Scientist: A tryptophan opens the last, largely hydrophobic helix of our target, a plasmid stabilization system protein from Pseudomonadota.

The target sequence is: MAIALTTQITEQTLNIIQSFKAERIPLSEAEDFVSNLLEKAIVDIEANPLQYPIDQTALLLGVRLHRWLDPTGKYICLFRYLPATDEVILDIFANTKQDWLSLLYLVQISRP

The starting 85-residue minibinder is: SFDWIEFERPVSEEQILEGLEHLIREFRKARPTSPDPKEALSIFESVYNGLRAGMPKEEAKRILHANGERLISIHIYFFMRRPYQ

Colleague: That is target Trp100. The binder meets this region with a long N-terminal loop and its helices, chiefly the first and third. All structures and outcomes here are computed predictions, untested by experiment. Each round makes replacements in the parent, the best binder so far.

Scientist: What comes of glutamate 8 to lysine with isoleucine 72 to leucine?

Colleague: The pair ranks far worse. Binder Glu8, in the loop, hydrogen-bonds backbone to backbone with target Gly62 and lies against Arg64. Lysine keeps neither interaction, perhaps repelled by the arginine. In helix 3, Leu72 adds target Leu103 to its contacts, but the two effects can't be separated.

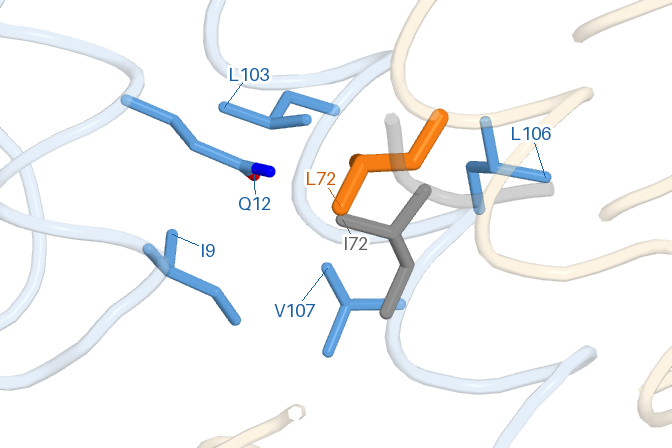
Isoleucine 72 to leucine near target Leu103, Leu106 and Val107, with the old side chain gray, the new orange and target residues blue. Each close-up shows one of several predicted models, with close polar atoms joined by dashes; the discussion ignores those that don't recur across predictions.

Scientist: And glutamate 6 to leucine, in the same loop?

Colleague: It is predicted to diminish binding. The glutamate only grazes the target, whereas leucine settles against target Arg80, Asp91 and Val107. Binder Ile5 loses its hold on target Asp91, Ile92 and Val107, so the leucine seems to displace its neighbor.

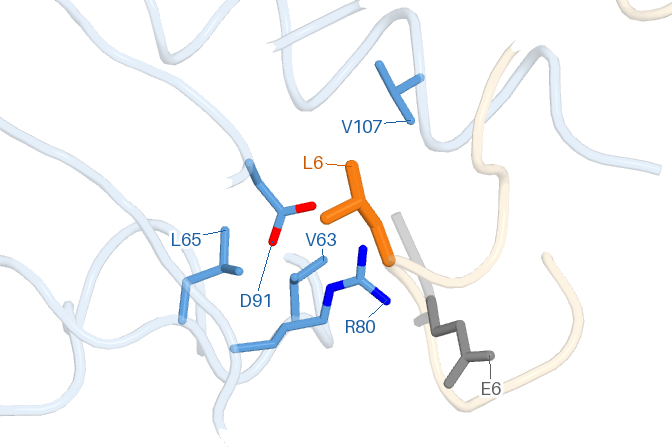
Glutamate 6 to leucine, with target Arg80, Asp91 and Val107.

Scientist: What about arginine 9 to lysine plus valine 11 to isoleucine?

Colleague: That ranks worse. Further along the loop, Lys9 keeps the backbone hydrogen bond to target Arg111, and Ile11 reaches target Ile109 as well as Gln108. These contacts don't explain the decline.

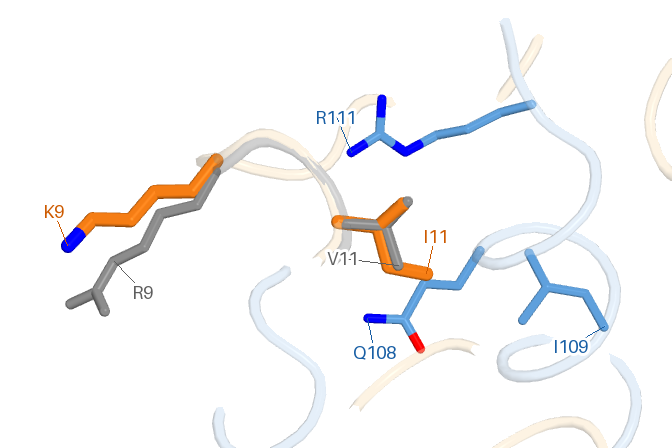
Valine 11 to isoleucine and arginine 9 to lysine, with target Gln108, Ile109 and Arg111.

Scientist: How does isoleucine 76 to leucine fare, in helix 3?

Colleague: It ranks better and becomes the parent. Leucine stays against target Gln12 and Leu103 but leaves Ile16. Binder His75 gains a hydrogen bond to the backbone of target Asp99, while binder Ser73 loses one to Gln12. Leucine generally suits helices better than isoleucine, which may help this one settle.

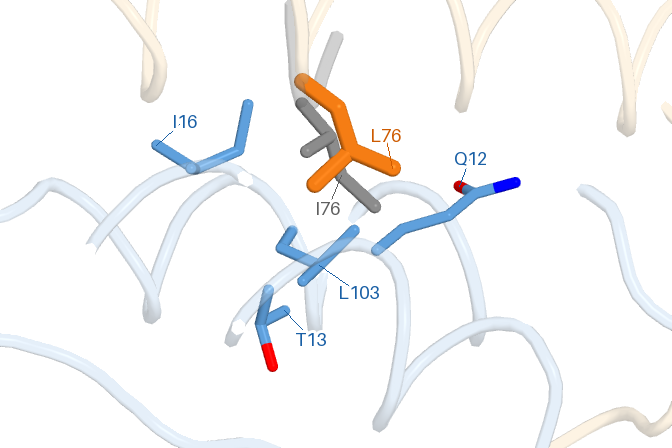
Isoleucine 76 to leucine, with target Gln12, Ile16 and Leu103.

Scientist: Near the binder's ends, what of phenylalanine 2 to histidine and tyrosine 84 to threonine?

Colleague: Together they are predicted to diminish binding. His2 gives up the phenylalanine's contact with target Ile9, and Thr84 loses the tyrosine's with target Lys97. Either end may need a larger, more hydrophobic side chain.

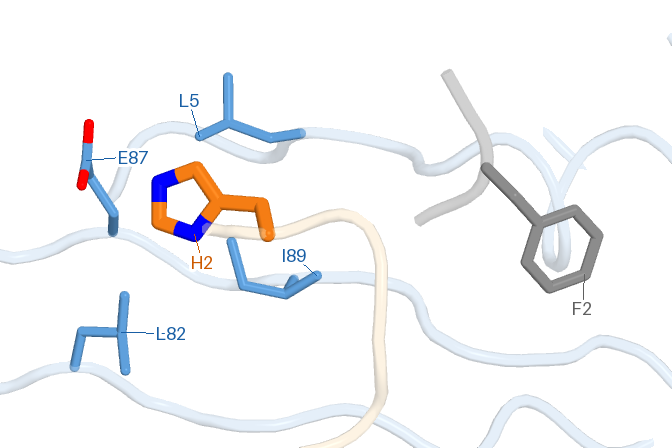
Phenylalanine 2 to histidine near target Leu5 and Ile89, with the old binder overlaid on the new pose.

Scientist: And tyrosine 84 to phenylalanine?

Colleague: The ranking is essentially unchanged, so the parent stays. The ring now only brushes target Lys97, suggesting that neither the closer contact nor the hydroxyl matters much here.

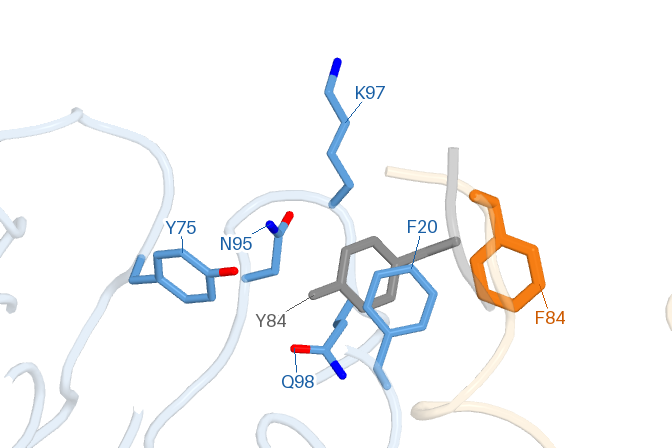
Tyrosine 84 to phenylalanine, with target Phe20, Lys97 and Gln98.

Scientist: What follows from tryptophan 4 to glutamine with histidine 65 to tyrosine?

Colleague: The design ranks worse. In the loop, Trp4 covers target Val107, Ser110, Arg111 and Pro112, while glutamine turns to target Thr7 and Arg80. In helix 3, Tyr65 lies against target Ser110 but lacks the histidine's hydrogen bond to its backbone. Either change could loosen the grip on the target's C-terminus.

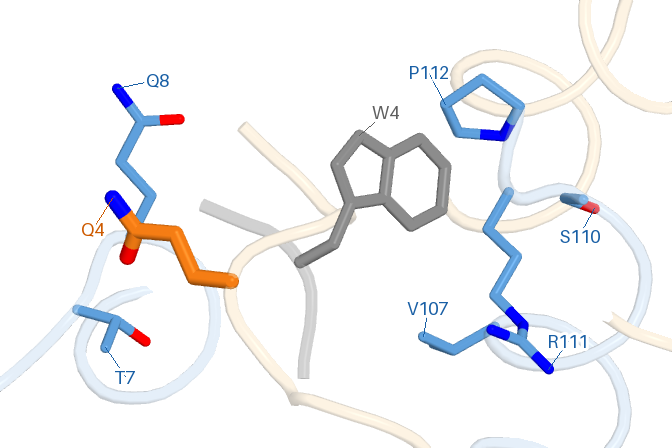
Tryptophan 4 to glutamine, with target Thr7, Ser110, Arg111 and Pro112.

Scientist: Suppose we combine glutamate 26 to arginine with tyrosine 84 to phenylalanine?

Colleague: This is predicted to boost binding, and both replacements carry forward. In helix 1, Glu26 holds a negative charge near target Asp99, and arginine forms a salt bridge there instead. Phe84 now makes a backbone hydrogen bond with target Lys97 and also touches Gln98 and Asp99. Since Phe84 alone changes little, the charge reversal probably matters, though the two may cooperate.

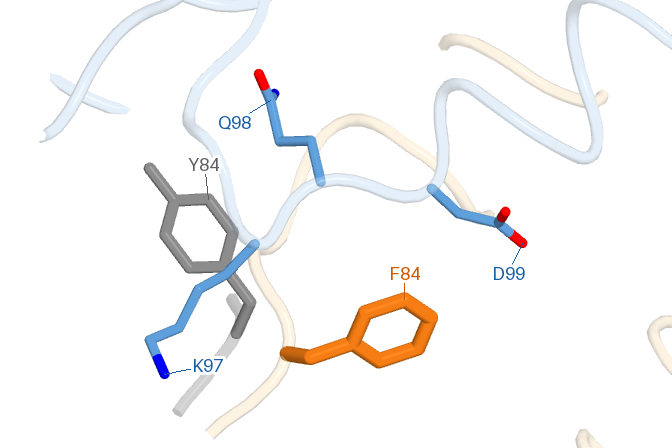
Tyrosine 84 to phenylalanine near target Lys97, Gln98 and Asp99, with the old binder overlaid on the new pose.

Scientist: What about phenylalanine 7 to tyrosine and arginine 26 to isoleucine?

Colleague: That round ranks far worse. Ile26 forfeits the salt bridge to target Asp99. In the loop, Tyr7 keeps most of the ring's contacts and hydrogen-bonds to the backbone of target Leu104, which may not repay the cost of stripping water from its hydroxyl.

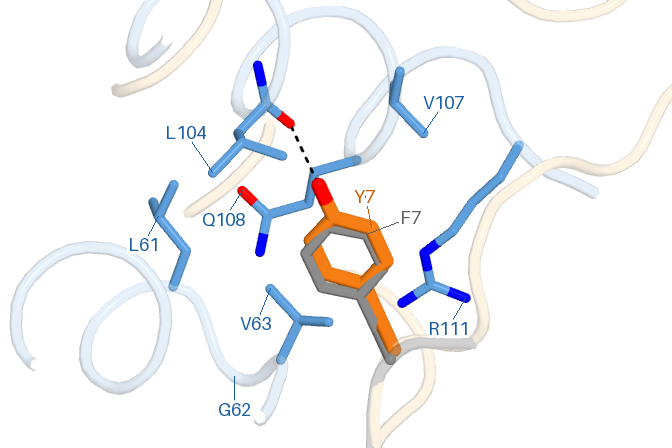
Phenylalanine 7 to tyrosine, with target Leu61, Val63, Leu104 and Val107.

Scientist: In helix 3, how do phenylalanine 79 to isoleucine and methionine 80 to phenylalanine do?

Colleague: They rank better, giving a new parent. Phe80 keeps the methionine's contacts, including target Ala94, Trp100 and Leu103, and adds Thr13 and Ile16. Position 79 goes from no lasting contact to skimming target Asp99 and Ser102. Fuller filling of the pocket beside Trp100 is plausible, but neither replacement is tested alone.

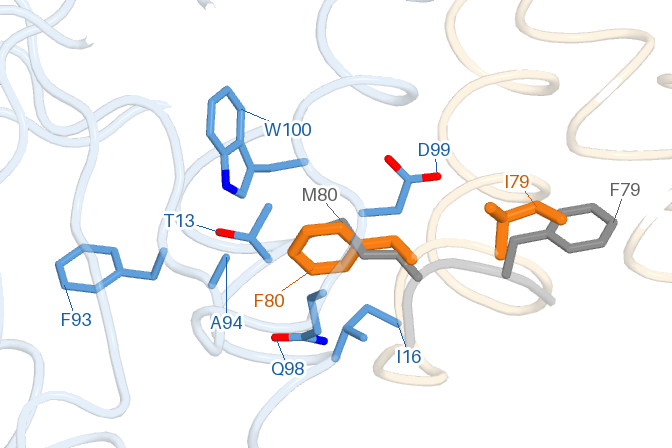
Methionine 80 to phenylalanine and phenylalanine 79 to isoleucine, with target Thr13, Ile16 and Trp100.

Scientist: Back in the loop, aspartate 3 to arginine with isoleucine 5 to leucine?

Colleague: Binding is predicted to diminish sharply. Arg3 loses the aspartate's salt bridge to target Arg80 and carries the same charge as that former partner. Leu5 shifts from target Ile9 and Ile92 toward Val63, Leu65 and Arg80. Both could unseat the loop.

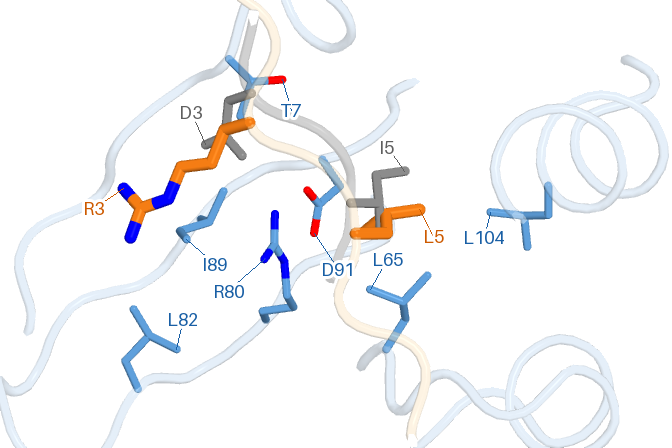
Isoleucine 5 to leucine and aspartate 3 to arginine, with target Thr7, Arg80 and Asp91.

Scientist: And serine 1 to glutamine plus leucine 23 to tyrosine?

Colleague: They rank far worse. Either N-terminal residue hardly reaches target Gln8. In helix 1, Leu23 rests on target Leu106, and tyrosine adds Ile109 and hydrogen bonds to the target backbone. Yet binder Asp3 loses its salt bridge, so the bulkier ring may be shifting the binder.

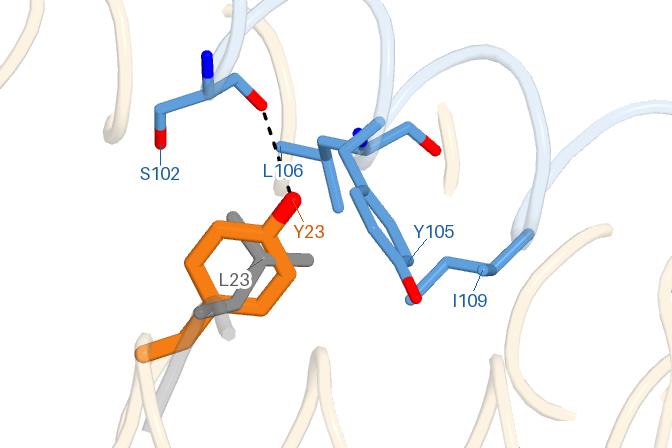
Leucine 23 to tyrosine, with target Ser102, Leu106 and Ile109.

Scientist: What does glutamate 6 to glycine do?

Colleague: It ranks level with the parent and isn't kept. Both residues make only glancing contact with target Val63 and Arg80. This side chain appears dispensable, although the earlier leucine suggests that a hydrophobic one can interfere.

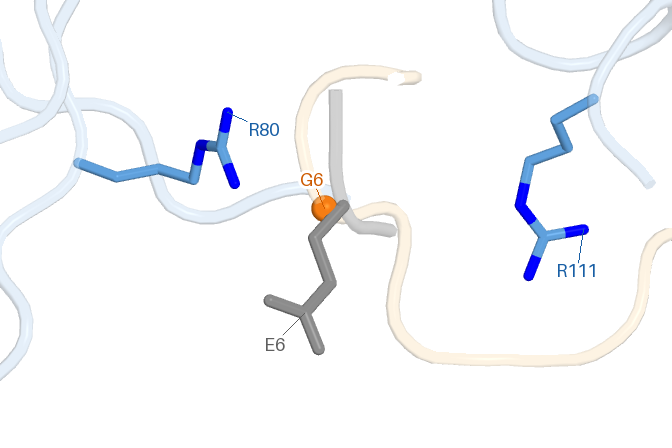
Glutamate 6 to glycine, with target Arg80 and Arg111.

Scientist: How about leucine 64 to methionine, in helix 3?

Colleague: Predicted binding is about the same, and the parent stands. Either side chain leans on target Ile109, which seems to accept both. Binder Asp3 loses its salt bridge here too, so that loss alone needn't be costly.

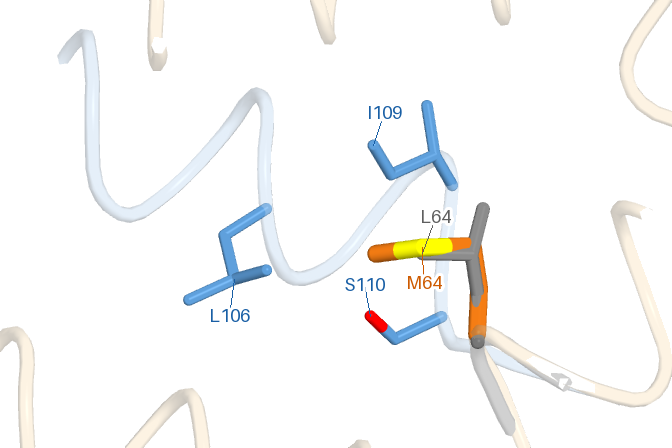
Leucine 64 to methionine, with target Leu106, Ile109 and Ser110.

Scientist: What happens with leucine 23 to glutamate and isoleucine 79 to valine?

Colleague: The result ranks far worse. Glu23 gains a hydrogen bond to target Ser102 but puts a charge against hydrophobic Leu106, probably a poor exchange for leucine. Val79 remains at the margin of the interface, though it may contribute.

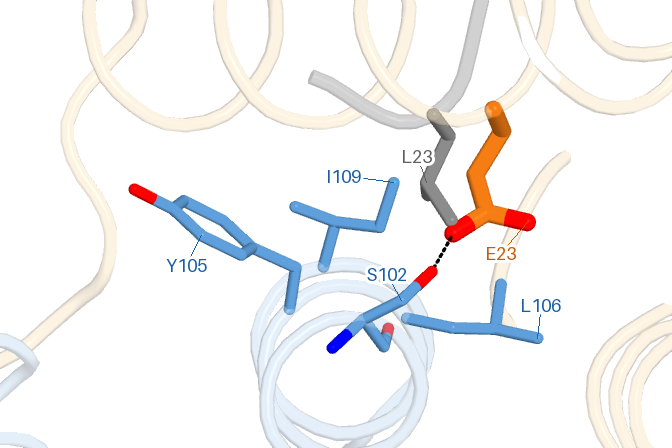
Leucine 23 to glutamate, with target Ser102, Tyr105 and Leu106.

Scientist: And aspartate 3 to serine with phenylalanine 7 to tyrosine?

Colleague: These are predicted to diminish binding. Ser3 still touches target Thr7 but cannot form the salt bridge to Arg80. Tyr7 again bonds to the backbone of target Leu104. Both rounds with this tyrosine also remove a salt bridge, so its own effect is uncertain.

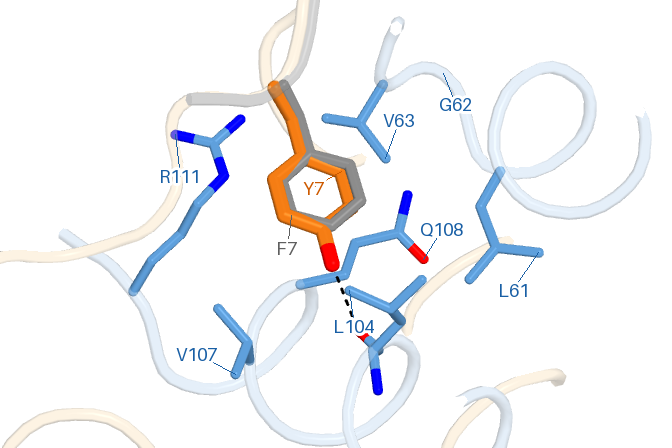
Phenylalanine 7 to tyrosine, with target Val63, Leu104 and Gln108.

Scientist: What of phenylalanine 7 to valine with isoleucine 79 to threonine?

Colleague: It ranks far worse than the parent. Binder Phe7 spans target Leu61, Val63, Val107, Gln108 and Arg111, while valine reaches only Val63. Thr79, like the isoleucine, scarcely meets the target. The vacated pocket is the likelier cause, though it isn't isolated.

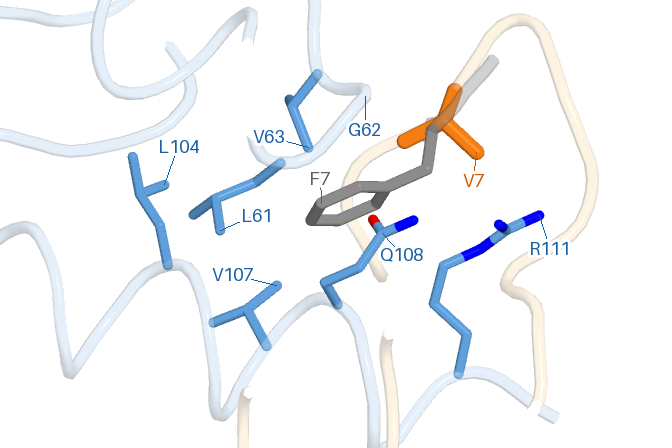
Phenylalanine 7 to valine, with target Leu61, Val63, Val107 and Arg111.

Scientist: Which design is best overall?

Colleague: The current parent, which ranks far better than the start and has a confidently predicted interface. It carries glutamate 26 to arginine, isoleucine 76 to leucine, phenylalanine 79 to isoleucine, methionine 80 to phenylalanine and tyrosine 84 to phenylalanine.

Its sequence is: SFDWIEFERPVSEEQILEGLEHLIRRFRKARPTSPDPKEALSIFESVYNGLRAGMPKEEAKRILHANGERLISIHLYFIFRRPFQ

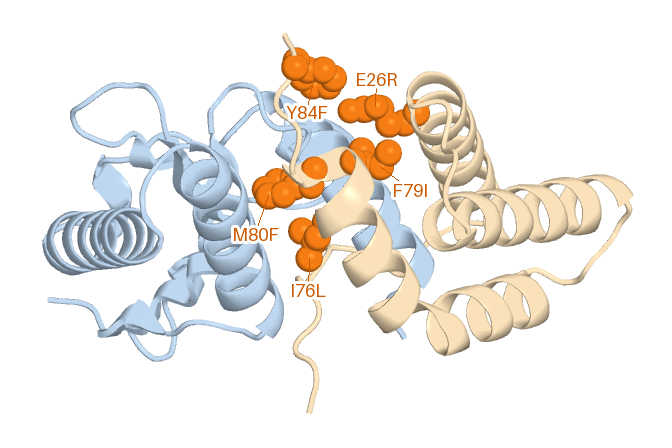
The final complex, with the target pale blue, the binder pale orange and side chains that differ from the start as orange spheres.

Scientist: So what does this target want from a binder?

Colleague: The predictions favor well-fitted hydrophobic side chains around its last helix. In the binder's loop, that means Trp4 over the target's C-terminus, Ile5 against target Ile92 and Val107, and Phe7 between target Val63 and Gln108. On the binder's helices, it means Leu23 against target Leu106, Leu76 against target Leu103, and a large nonpolar residue such as Phe80 beside target Trp100. They also favor complementary charges, with binder Arg26 facing target Asp99 and, less certainly, binder Asp3 facing target Arg80.

Much of the evidence comes from paired replacements, but the predictions argue against shrinking the binder's rings at 4 and 7, putting charge or extra bulk at 23, or crowding Ile5 with a hydrophobic neighbor. An added contact or hydrogen bond is no guarantee of a better ranking, especially when it displaces an existing one.